# Editing an antibody Fv against a TIGR02450 family Trp-rich protein

The target is a bacterial TIGR02450 family Trp-rich protein: MRQRPRSRITPPRPPRPPNRFSRLKLPGSKWTALQPQNQEKHFVVHDWVETQSEELEIEAIQSHRFYKIHWKALKNADKWQMGWH

The starting Fv, numbered sequentially along each chain: VH: EVQLVESGGGLVQPGGSLRLSCVASGFTFSKYQMNWVRQAPGKGLEWLSYILIYGGFAYYADSVKGRFTISRDNAKNSMYLQMNSLRAEDTAVYYCVRSDIFIVDEVKVNIMVSWGQGTLVTVSS VL: DIVMTQSPLSLPVTPGEPASISCRSSQSLLNDGINLLDWYLQKPGQSPQLLIYLASNRFSGVPDRFSGSGSGTDFTLKISRVEAEDVGVYYCMQAIDFYTFGQGTRLEIK

All structures and outcomes described here are predicted by a model, and none has been measured.

## Heavy L52W + Y59V, light N31W + A95E

This set is far inferior by the score to the starting design, the initial reference. It yields no reliable pose, so its contacts are unknown. Originally, heavy L52 and Y59 lie against target I61 and W84, while light N31 hydrogen-bonds to target E40, R65 and Y67. Tryptophan probably cannot reproduce that polar network, though any of the edits could be responsible.

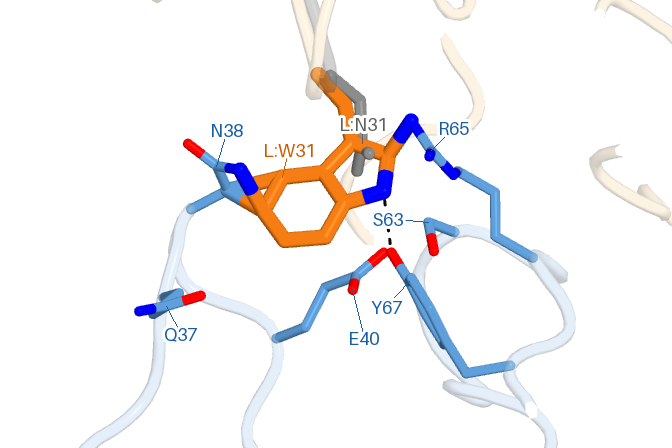
Light N31W, with the old side chain gray, the new one orange, and target residues including E40, R65 and Y67 blue. Dashes in these pictures mark polar contacts in a single prediction; the text follows the consensus of the predictions, so the two can differ.

## Heavy N110R

The score is essentially unchanged, and the edit is set aside. Arginine turns a hydrogen bond to target E59 into a salt bridge and preserves the backbone pairing with target H64. The charges are complementary, but the cost of desolvating them may offset the gain.

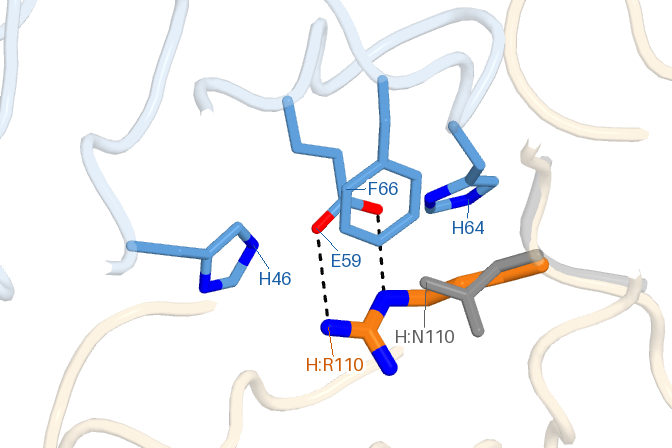
Heavy N110R beside target E59, H64 and F66.

## Heavy F57Y

This variant is about level with the reference, which stays. Tyrosine retains the ring's contacts with target K30 and W84, reaches V44, and hydrogen-bonds to the G28 backbone. The site appears to accommodate the hydroxyl without needing it.

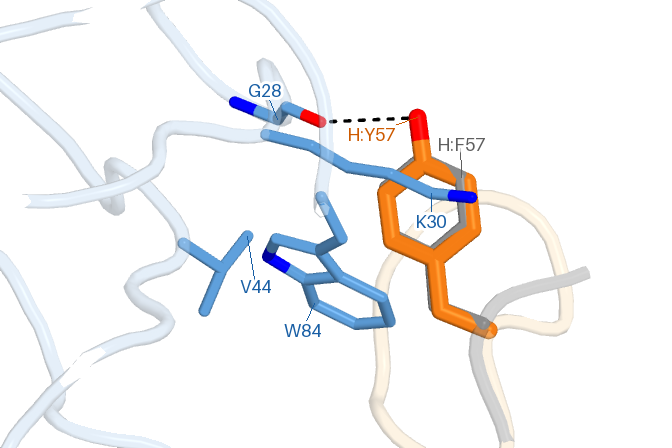
Heavy F57Y among target G28, K30, V44 and W84.

## Light D32N

The edit makes little difference and is not adopted. Aspartate only grazes target N38 and R65, whereas the neutral amide hydrogen-bonds to target N38 and Y67. Neighbouring light N31 loses its packing against target N38, perhaps cancelling the benefit.

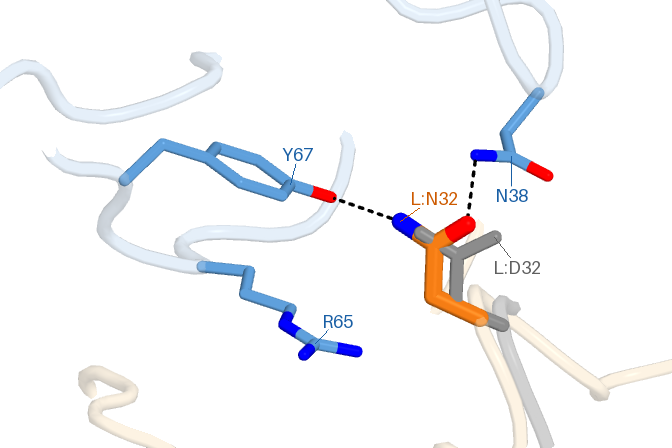
Light D32N near target N38, R65 and Y67.

## Heavy Y54H + F57Y, light I34Y + A95Y

By the score, this combination is inferior. Heavy H54 keeps tyrosine's contacts with target G28 and H46, heavy Y57 behaves as it does alone, and both light positions still only brush the target. The contacts do not explain the decline.

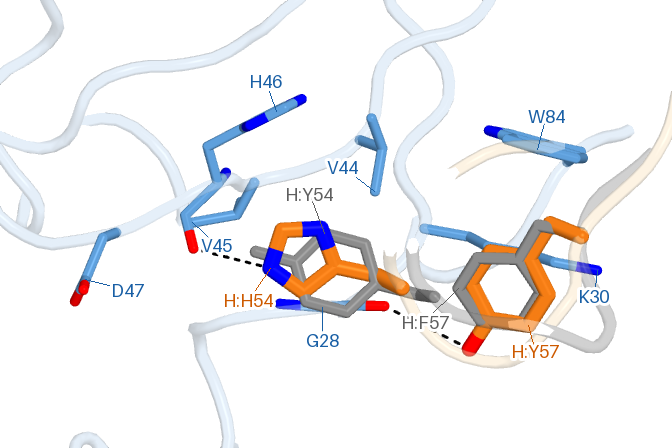
Heavy Y54H + F57Y with target G28, K30, H46 and W84.

## Heavy V107D, light Q27L + D32W + L36F

The variant is inferior to the reference. Around target R65, heavy D107 swaps nonpolar contact for a salt bridge, light W32 adds a backbone hydrogen bond, and light F36 adds packing. Light position 27 has no lasting contact either way. Light N31 loses a hydrogen bond to that same arginine, suggesting that the new partners disturb an existing arrangement.

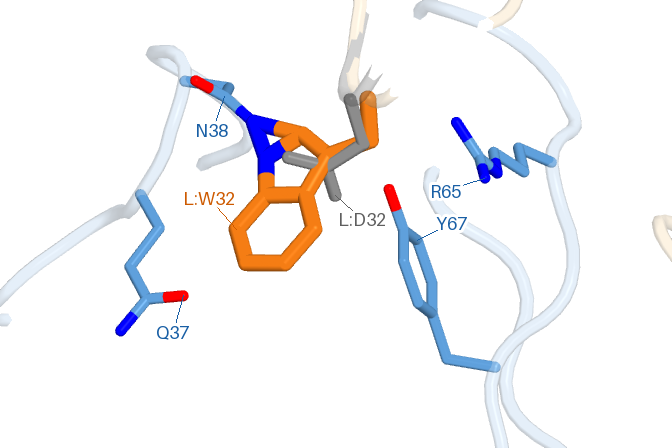
Light D32W beside target N38, R65 and Y67.

## Heavy L52I + Y54E + F57Y, light A95S

This round's design is far inferior by the score, and the model cannot place it with confidence. Glutamate removes the ring lying against target G28 and H46, and isoleucine reshapes the contact with target V44, I61 and W84. Either could spoil the fit of CDR-H2, although light S95 may also contribute.

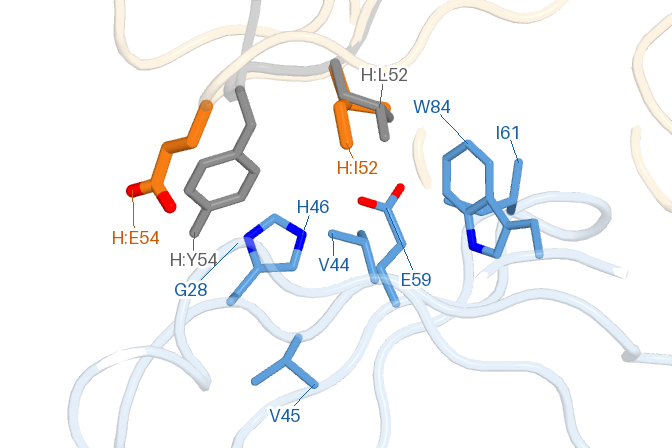
Heavy Y54E + L52I, laid onto the earlier design's pose, near target G28, V44, H46 and I61.

## Heavy L52W + F57K + V109T, light L36Y

The result is far inferior, with no dependable pose. Tryptophan may be too bulky for heavy L52's place, and lysine would put a positive charge where heavy F57 meets target K30. The other edits add hydroxyls where aliphatic side chains meet target S63, H64 and R65. Their separate effects are unknown.

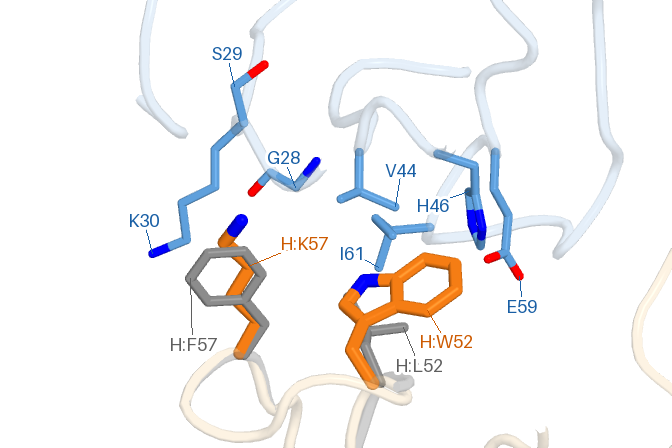
Heavy L52W + F57K, superimposed on the earlier design's pose, near target K30, V44 and I61.

## Heavy Y54R + K108E, light I34S + A95P

The score rates this set far inferior, and its placement is uncertain. In the reference, heavy K108 forms a salt bridge with target E57, so glutamate would plausibly be repelled. Losing the heavy Y54 ring or constraining CDR-L3 with proline may add to the harm.

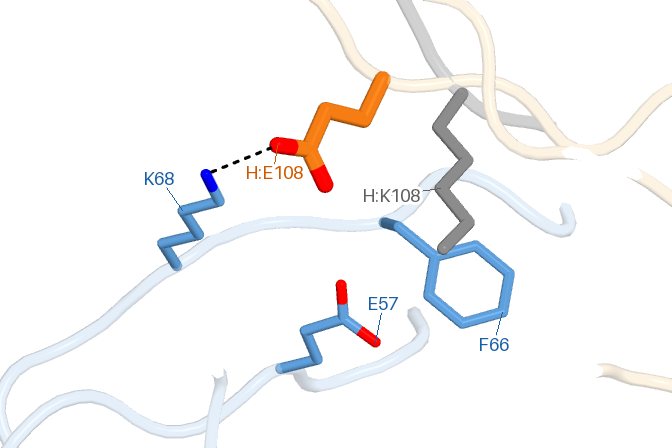
Heavy K108E with target E57, F66 and K68.

## Heavy F57Y + V107T + N110R, light D32N

Together these edits are superior by the score and form the new reference. Heavy Y57 gains its hydrogen bond to the target G28 backbone, heavy R110 its salt bridge to target E59, and light N32 its hydrogen bond to target N38. Heavy T107 contacts target R65 less than valine does. Three of the edits are neutral alone, so the gain may come from small effects accumulating, from the threonine, or from both.

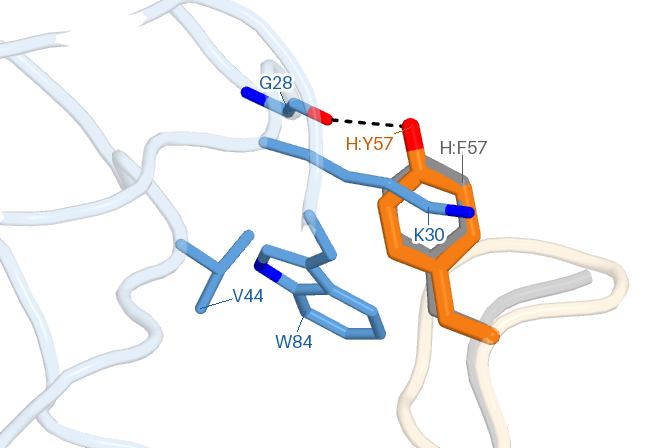
Heavy F57Y beside target G28, K30, V44 and W84.

## Heavy Y50F + L52R + Y59L, light I96H

Against the new reference, this variant is far inferior. Replacing the tyrosines removes hydrogen bonds to target H42 and the I61 backbone, and heavy positions 52 and 59 both release target W84. Heavy R52 pairs with target E59 and light H96 reaches target Q39, but these gains apparently cannot make up for a loosened CDR-H2.

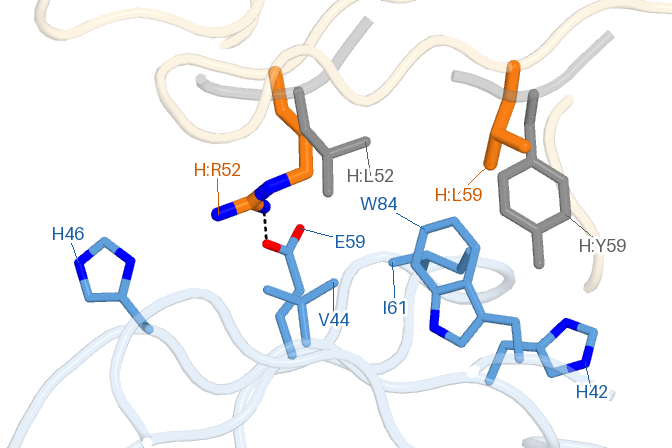
Heavy L52R + Y59L among target H42, E59, I61 and W84.

## Light I96F

This single edit is superior by the score and is carried forward. Isoleucine only skims target Q62 and S63, while the larger ring rests against the target loop at N38 and Q39. Light N31 gains a hydrogen bond to target N38, and light D97 loses one to target Q62. The added loop contact probably outweighs that loss.

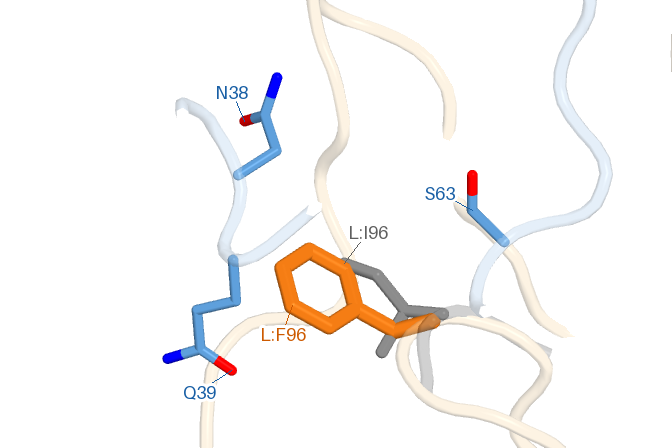
Light I96F with target N38, Q39 and S63.

## Heavy L52P + Y54R + Y57F, light I34M

The combination is inferior, so the reference stands. Heavy P52 leaves target V44, heavy R54 gives up the ring's packing across target G28, V44 and H46, and heavy F57 lacks the hydroxyl that bonds to target G28. New contacts from heavy F57 to target I61 and light M34 to target R65 seem insufficient to compensate.

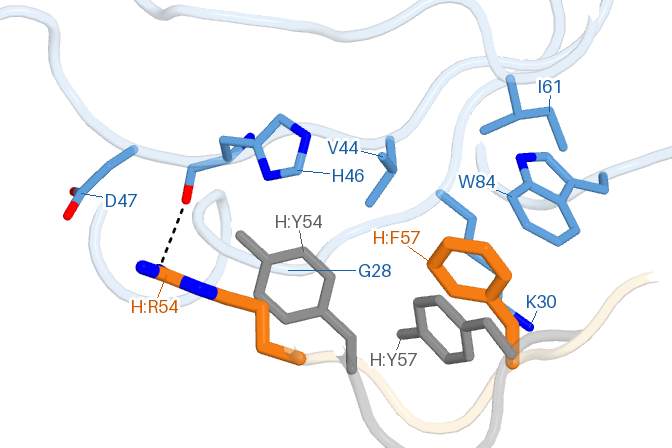
Heavy Y57F + Y54R near target G28, K30, V44 and H46.

## Heavy Q33N + G55K + E106T, light D97N

By the score this set is superior, and it becomes the reference. Light N97 sits more closely against target Q62 than aspartate does, while heavy N33 loses glutamine's hydrogen bond to target H64. Heavy positions 55 and 106 have no persistent contact before or after. The Fv also becomes more positive, but no edit is isolated and the contacts explain little of the gain.

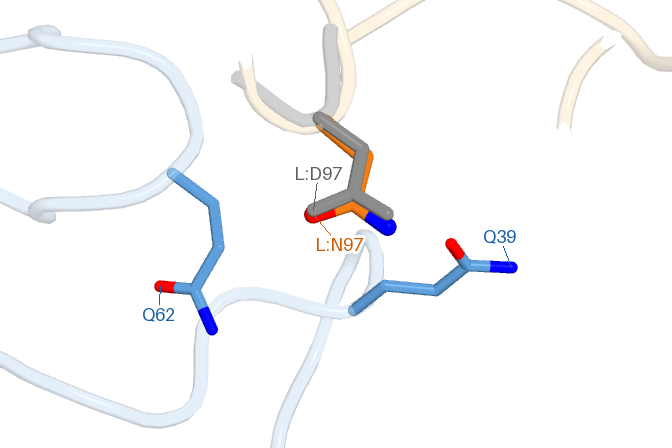
Light D97N beside target Q39 and Q62.

## Heavy L52P + Y57P + Y59I + I101P

This variant is far inferior by the score and is discarded. Heavy P52 and P101 lose contact with target V44 and F66 respectively, and replacing the tyrosines removes hydrogen bonds to target G28 and H42. The smaller side chains cover less surface, and the prolines may also distort the loops.

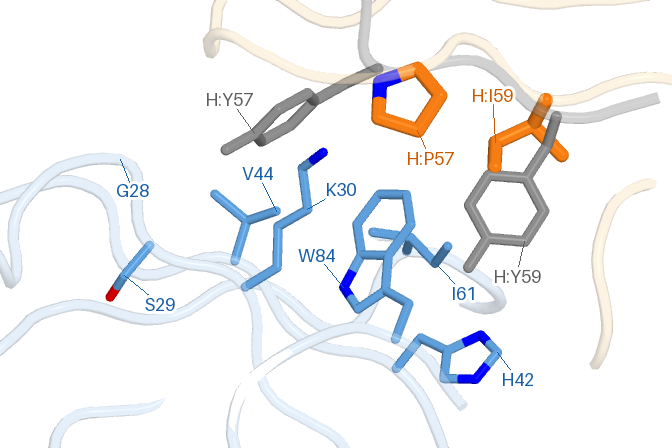
Heavy Y57P + Y59I among target G28, H42, I61 and W84.

## Heavy Q33N + G55K + F57Y + E106T + V107T + N110R, light D32N + I96F + D97N

These retained edits make up the best design, which is far superior to the start by the score and has a confidently predicted interface.

Its sequence is: VH: EVQLVESGGGLVQPGGSLRLSCVASGFTFSKYNMNWVRQAPGKGLEWLSYILIYKGYAYYADSVKGRFTISRDNAKNSMYLQMNSLRAEDTAVYYCVRSDIFIVDTTKVRIMVSWGQGTLVTVSS VL: DIVMTQSPLSLPVTPGEPASISCRSSQSLLNNGINLLDWYLQKPGQSPQLLIYLASNRFSGVPDRFSGSGSGTDFTLKISRVEAEDVGVYYCMQAFNFYTFGQGTRLEIK

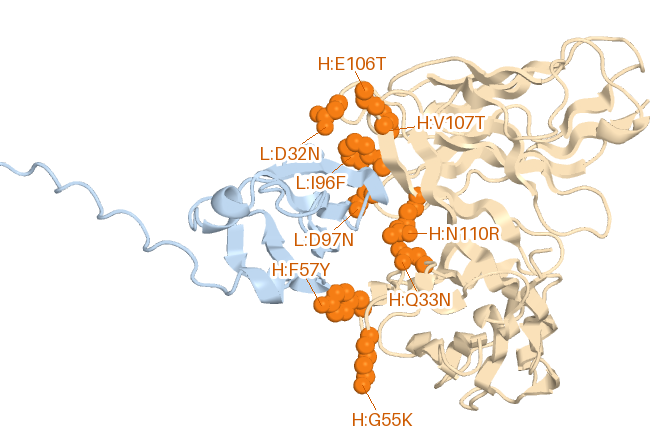
The final complex, with the target pale blue, the binder pale orange, and side chains that differ from the start as orange spheres.

The predictions favor an aromatic CDR-H2. Tyrosines at heavy 50, 54, 57 and 59 cover the target surface around V44, I61 and W84 while hydrogen-bonding to target I61, H46, G28 and H42 respectively, with leucine at heavy 52 alongside. In CDR-H3, they favor positive side chains at heavy 108 and 110, which meet target E57 and E59 while their backbones pair with the target strand at F66 and H64. Aliphatic heavy I101 and V109 lie against that same strand.

On the light chain, the favored residues are amides at 31, 32 and 97, facing polar target residues such as N38, R65 and Q62, and rings at 96, 98 and 99. Light F96, against target N38 and Q39, is the only improvement traced to a single edit.

The predictions argue against removing the CDR-H2 rings, putting proline in contact loops, reversing the charge at heavy 108, or replacing heavy L52, light N31 or light A95. Each of these cautions rests on combined edits, so the blame at any one position remains an inference.